The target is an ACT domain-containing protein from Bacillota. Its binding site offers exposed strand edges for backbone pairing, flanked by largely hydrophobic patches on helices and loops.

Target sequence: MQIQQLSIFVENKSGRLAEITEVLAAARIDIRAISVADTSDFGILRLIVNKPDEAVAALKKAGLTVSLTNVIAMGIDDVPGAFSKAMRILADIGIDVEYMYAFISRKSGKAYVILRVKDSKKAVNALSSNGIQILTAEEFYGM

Starting minibinder, 73 residues: GKSLIEEIIELAVKVKFRGFIVFPVRNEEDLKKIKELYEKSKGNFVVAFAFEDLSDEEYDKYLDKLLKILKSL

In silico complex, binder last:
Amino acid sequence: MQIQQLSIFVENKSGRLAEITEVLAAARIDIRAISVADTSDFGILRLIVNKPDEAVAALKKAGLTVSLTNVIAMGIDDVPGAFSKAMRILADIGIDVEYMYAFISRKSGKAYVILRVKDSKKAVNALSSNGIQILTAEEFYGM
Amino acid sequence: GKSLIEEIIELAVKVKFRGFIVFPVRNEEDLKKIKELYEKSKGNFVVAFAFEDLSDEEYDKYLDKLLKILKSL
Repeated sequence: MQIQQLSIFVENKSGRLAEITEVLAAARIDIRAISVADTSDFGILRLIVNKPDEAVAALKKAGLTVSLTNVIAMGIDDVPGAFSKAMRILADIGIDVEYMYAFISRKSGKAYVILRVKDSKKAVNALSSNGIQILTAEEFYGM
Repeated sequence: GKSLIEEIIELAVKVKFRGFIVFPVRNEEDLKKIKELYEKSKGNFVVAFAFEDLSDEEYDKYLDKLLKILKSL
């Protein structure tokens, strides 16, 4: 099951984060990850939540502009060139990485990367076929 | 005042958020700034770094640096 990310368009004003968190709390939705991508006048708030379809419905009902995107969470082995191998695999099949997040899991101490690509299913198939660890949504939420 | 990322960090500390907070990184100066913000926050959240619009070579270069920094946090 692919990990889904919310993208919420926000005007750059105080209180918008509180409004979004209040809407999600009222819908009993937990936030697992928070990211901001912004311009000078507008921001895009990116969230990974436990119930993405319900979150989209609640946020749209509250009048917010929101979309869903699939993202890939992959493990990076602690060996030289592990990340380069994954990028080579994607490049060989014509998949561009639009953005990524990098982090260390507190539970395992292992490195992970979340990737955004347009064709997530094709990317997951290629990466996993080459022995790269791909997390399910459940595994990501449990980290 | 405060930037949106600073608001997020303050809220995350207040509510003891244990999820991931993703910091945008465009250059090495951003890495230093984020390290300072994280150390001052003393939060329970996991630090992640975001990169956008980089070449595959740039992603690989910055990922190695980021992982070293993340392990030091």

All structures and binding effects here are model predictions, so experiments might show otherwise. Each design mutates the incumbent, the best binder so far, and is compared with it.

## Design 1

What does Y59K do in binder helix 3, where the tyrosine rests against target F83 and M100?

Prediction: Computed binding is about unchanged, and the incumbent stays. Lysine only grazes target V97, suggesting that the ring's contacts are dispensable.

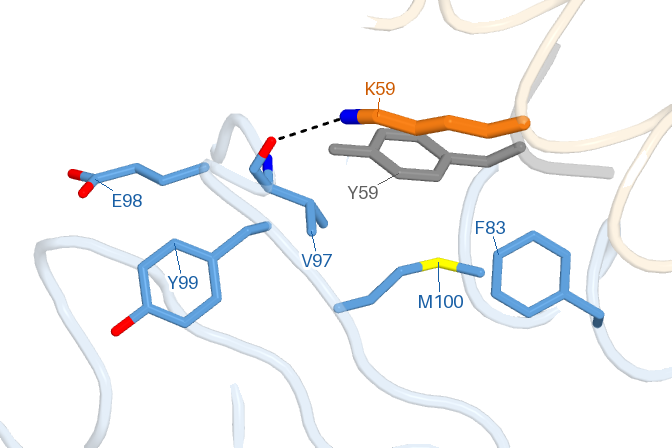
Y59K is shown near target F83, V97 and M100, with the old side chain gray, the new one orange and target residues blue. Only one of the repeated predictions is pictured each time, with dashes for its possible hydrogen bonds; only those that persist from model to model count as bonds in the text.

## Design 2

F49, in binder strand 2, pairs its backbone with target A102. What follows from F49A?

Prediction: The mutation is expected to help and is carried forward. The pairing survives, and binder L66 now reaches target A102, perhaps because removing the ring makes room.

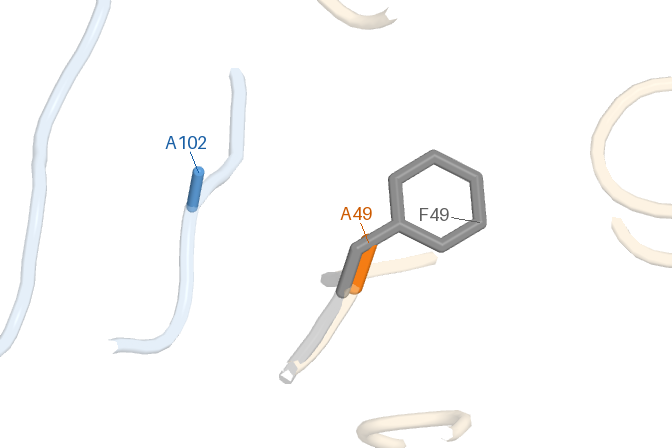
F49A is shown beside target A102.

## Design 3

How does L70I fare in binder helix 3, where the leucine touches target F103 and I104?

Prediction: This is a poorer predicted binder and is set aside. Isoleucine keeps only the contact with target I104, possibly because its shape shortens its reach in this setting.

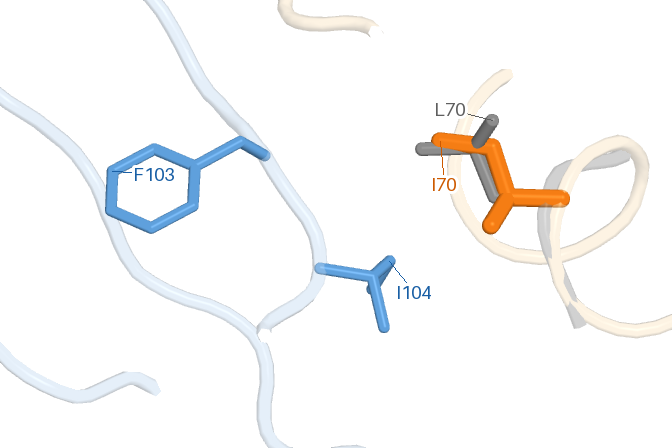
L70I appears with target F103 and I104.

## Design 4

Binder F51 pairs with target M100. In helix 3, D56 grazes target M87 and A91, while K71 touches target I104 and forms a salt bridge with target D78. What if F51Y, D56W and K71Y are combined?

Prediction: The set is computed to be roughly neutral and is not kept. Tryptophan lies against target F83, S84, M87 and R88, but the pairing and salt bridge disappear, so gains and losses may cancel.

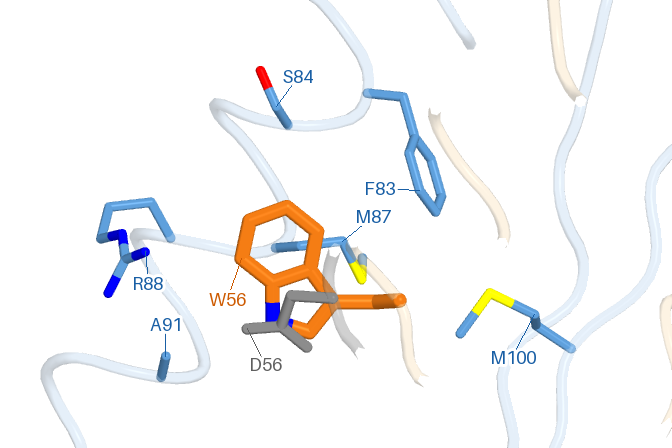
D56W is shown with target F83, S84, M87 and R88.

## Design 5

Binder A50 touches target Y101, while binder Y59 and D60 meet target F83, and D60 hydrogen-bonds to target S84. What comes of A50T, Y59S and D60T?

Prediction: They are expected to hurt, and the incumbent stands. Binder T50 bonds to the backbone of target M100, but binder F51 loses its pairing there. Thinner coverage of target F83 may also contribute.

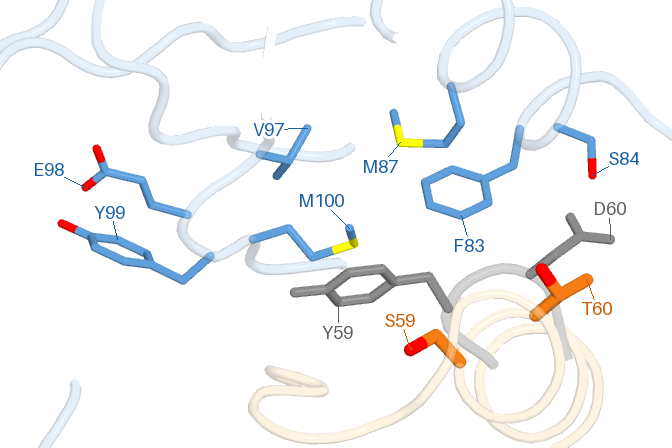
Y59S and D60T appear near target F83, S84 and M100.

## Design 6

F20, in binder strand 1, pairs with target R32 and I34 and nestles among target R32, A33, F103 and F140. What is the effect of F20V?

Prediction: It is computed to be unfavorable and is dropped. Valine preserves the pairing but otherwise meets only target A33, so it is probably too small.

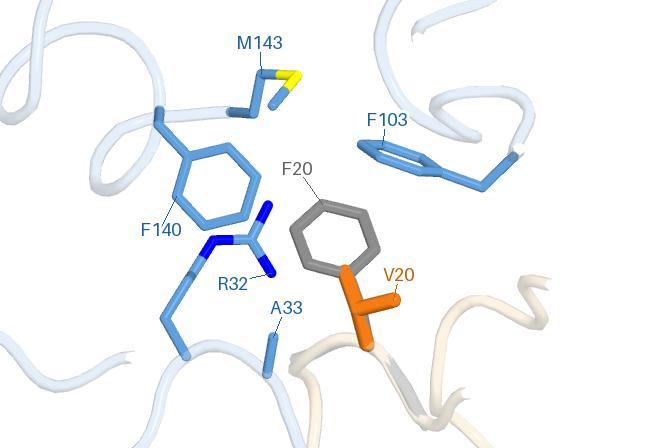
F20V is shown among target R32, A33, F103 and F140.

## Design 7

Binder F20 and L70 both touch target F103, and binder L66, in helix 3, touches target A102. How do F20I, L66Y and L70I perform together?

Prediction: A large predicted gain makes this the incumbent. Binder I20 contacts target A33, F103 and F140, Y66 meets target F103, and I70 meets target I104. A closer fit around target F103 is plausible, though no mutation can take sole credit.

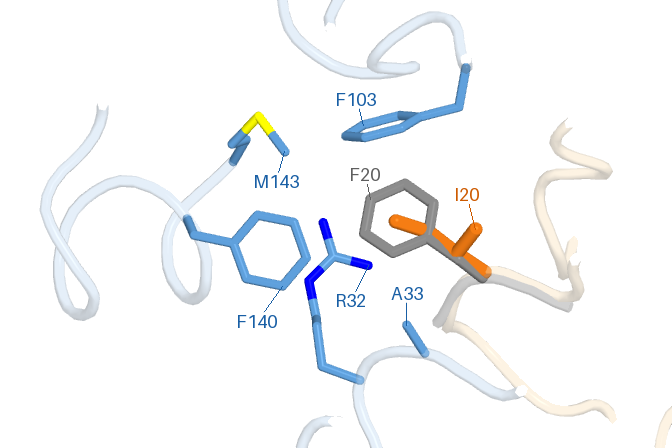
F20I is shown among target R32, A33, F103 and F140.

## Design 8

Binder Y66 leans on target F103. What happens with Y66I?

Prediction: The design is a far poorer predicted binder, so tyrosine stays. Isoleucine makes no lasting target contact, suggesting that the long aromatic side chain matters for spanning the gap.

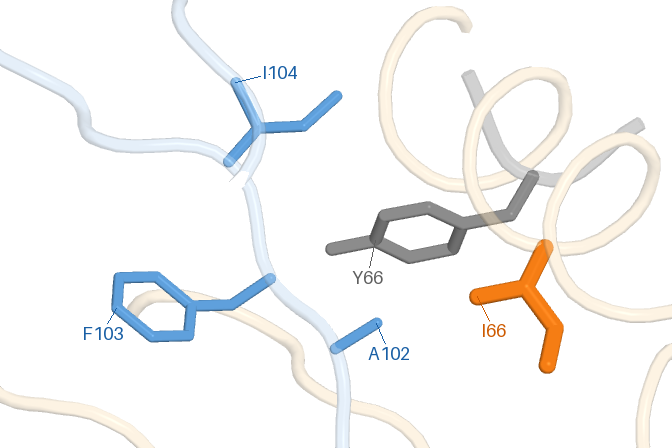
Y66I appears with target A102, F103 and I104.

## Design 9

Y38 and S41, in binder helix 2, have no consistent target contact, while Y59 touches target F83 and M100. What do Y38K, S41Y and Y59K bring?

Prediction: The trio is computed to be favorable and becomes the incumbent. Binder K59 touches target F83, and binder Y66 gains a hydrogen bond to the backbone of target A102. Neither helix 2 position engages the target, and Y59K alone is neutral in design 1, so the cause is unclear.

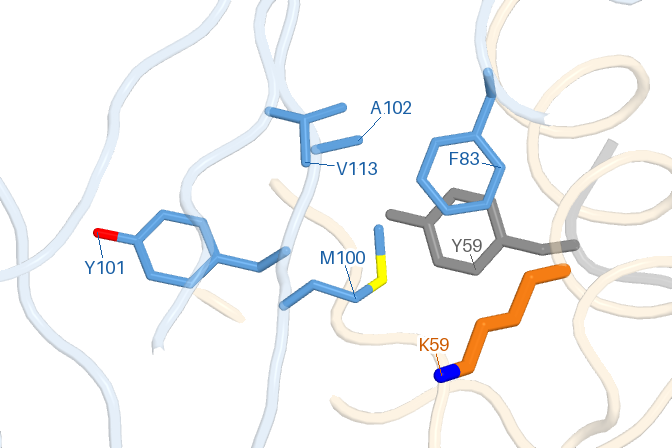
Y59K is shown near target F83 and M100.

## Design 10

Binder E7, in helix 1, brushes target L17, A49 pairs with target A102, and D56 skims target F83 and M87. What about E7Y, A49Y and D56M?

Prediction: A large predicted loss rules them out. Binder Y7 reaches target S14 and M56 reaches target M87. Restoring a ring at binder position 49 may cause crowding, consistent with design 2, but its effect is not isolated.

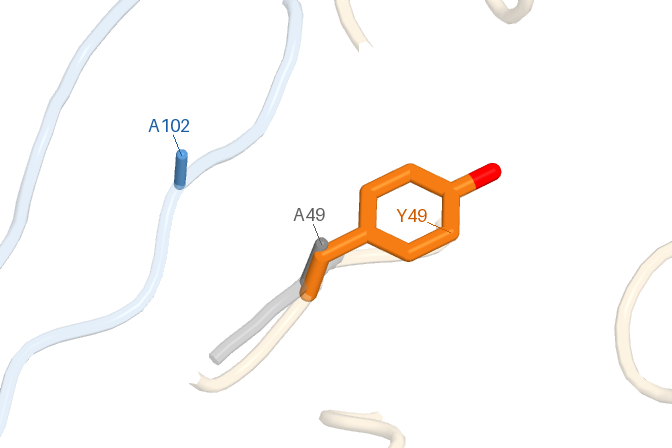
A49Y is shown beside target A102.

## Design 11

Binder I20 sits against target A33, F103 and F140. How does I20M compare?

Prediction: It is expected to hurt greatly and is discarded. Methionine keeps those neighbors and adds target R32, so its contacts do not explain the result. Its flexibility may suit a strand less well than branched isoleucine.

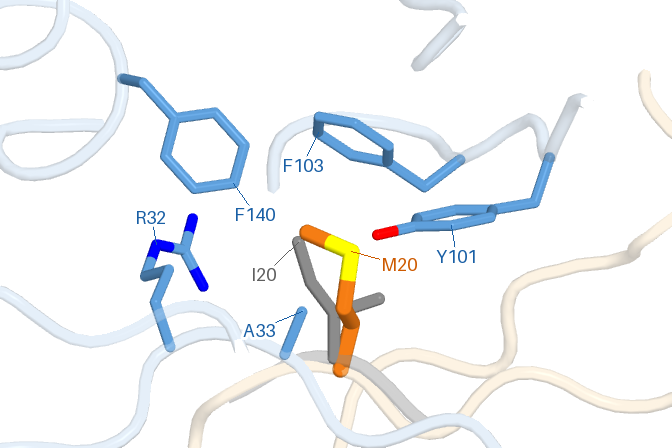
I20M appears among target R32, A33, F103 and F140.

## Design 12

Binder I8, in helix 1, contacts target L17 and I34. Loop residue F45 only brushes target R106, as A50 does target M100 and Y101. Where do I8F, F45Q and A50I lead?

Prediction: The set is computed to be strongly unfavorable, leaving the incumbent in place. Binder F8 keeps both partners and I50 meets target Y99 and Y101, but binder L11 loses target L17 and K59 loses target F83. Added bulk may shift the helices.

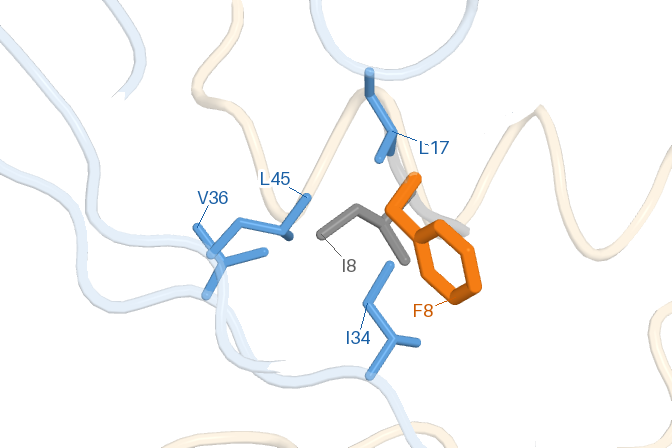
I8F is shown with target L17 and I34.

## Design 13

Binder E7 grazes target L17, L11 covers target L17 and T21, and loop residue G19 lightly touches target R32 and R106. What results from E7K, L11M and G19T?

Prediction: This much poorer predicted binder is not kept. Binder T19 bonds to the backbone of target I31, but M11 loses target L17 and binder F17 loses target I34. Disturbed hydrophobic packing may be responsible.

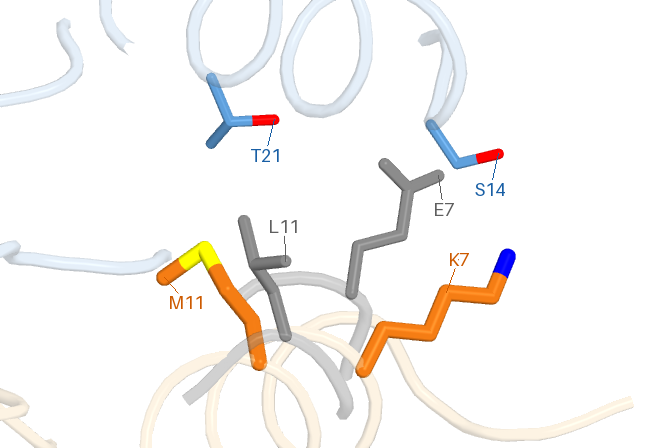
L11M and E7K appear near target S14 and T21, with the old binder laid onto the new pose.

## Design 14

What does I20L do, given that binder I20 touches target A33, F103 and F140?

Prediction: The predicted loss is large, and isoleucine stays. Leucine retains the backbone pairing but misses target F140. Since the two are the same size, the position of the branch probably matters.

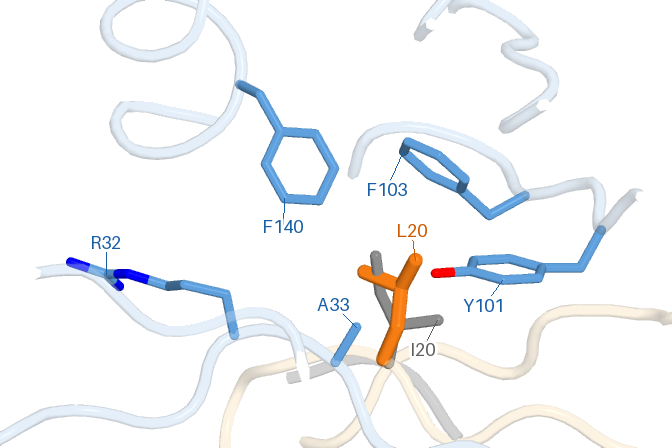
I20L is shown among target A33, F103 and F140.

## Design 15

Binder loop residue R18 makes a backbone hydrogen bond to target R106, despite their like charges. A50 skims target M100 and Y101, and K71 engages target D78 and I104. How do R18K, A50V and K71E fare?

Prediction: They are expected to hurt severely and are dropped. The binder cannot be placed reliably, so its new contacts are unknown. Repulsion between binder E71 and target D78 is one possible cause.

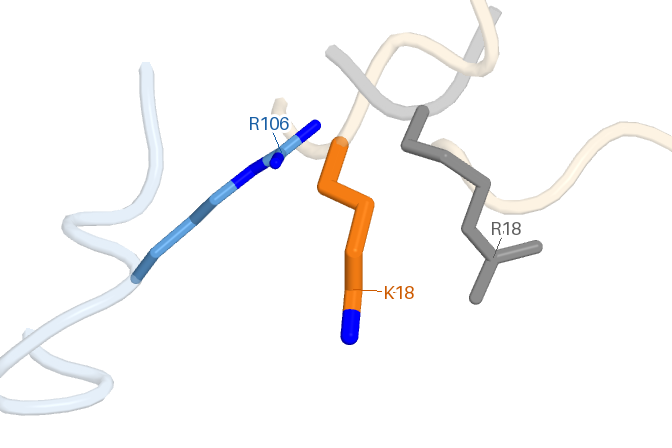
R18K is shown beside target R106.

## Design 16

What if I20V shortens the binder side chain facing target A33, F103 and F140?

Prediction: The mutation is computed to be unfavorable, and the incumbent holds. Valine branches like isoleucine but falls short of target F140, suggesting that length matters along with shape.

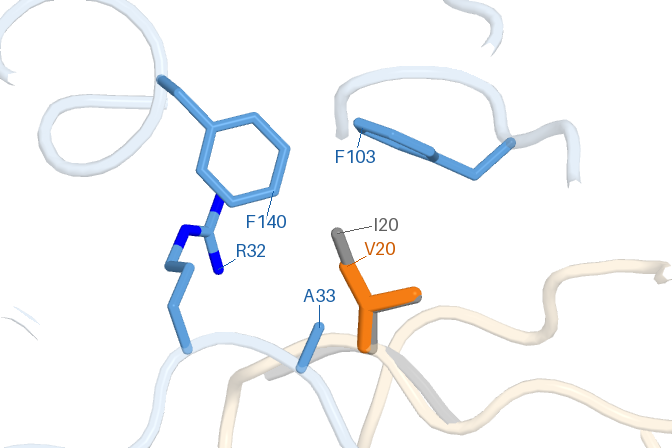
I20V appears among target A33, F103 and F140.

## Design 17

Binder L4, in helix 1, rests on target V36, while I21, in strand 1, grazes target I34 and F45 grazes target R106. What do L4F, I21T and F45A produce?

Prediction: They bring a large predicted loss and are set aside. Binder F4 spreads over target V10, K13, V36 and L45, but binder L11 loses target T21 and V46 loses target R106. The extra packing may come at the expense of fit elsewhere.

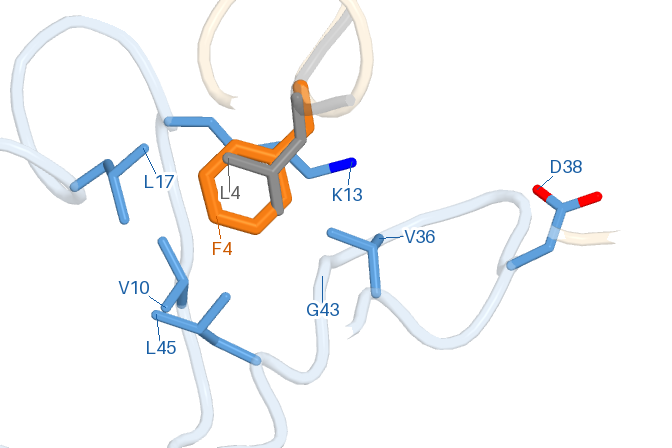
L4F is shown with target V10, K13, V36 and L45.

## What the target favors

Design 9 is the best overall and a far better predicted binder than the start. It carries F20I, Y38K, S41Y, F49A, Y59K, L66Y and L70I.

Final sequence: GKSLIEEIIELAVKVKFRGIIVFPVRNEEDLKKIKELKEKYKGNFVVAAAFEDLSDEEKDKYLDKYLKIIKSL

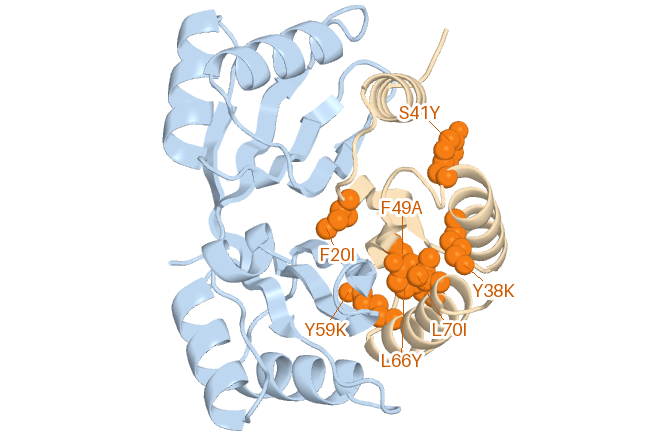
The final complex shows the target in pale blue and the binder in pale orange, with side chains that differ from the start as orange spheres.

The predictions favor a binder that pairs with both strand edges: binder positions 20 and 22 along target R32 to I34, and position 49 opposite target A102. They prefer isoleucine at 20, reaching target F103 and F140, a small alanine at 49, and tyrosine at 66, whose ring meets target F103 while it hydrogen-bonds to target A102.

Around this core, the favored binder keeps aliphatic L4, I8 and L11 against the target patch of L17, T21, I34 and V36. Binder L63 covers target F83, L67 and I70 cover target I104, and K71 offers a positive charge to target D78, although most of these choices are not tested singly. Binder position 59 accepts tyrosine or lysine.

The predictions argue against valine, leucine or methionine at binder position 20, isoleucine at 66 and an aromatic ring at 49. Adding bulky side chains for extra contacts does not reliably improve predicted binding.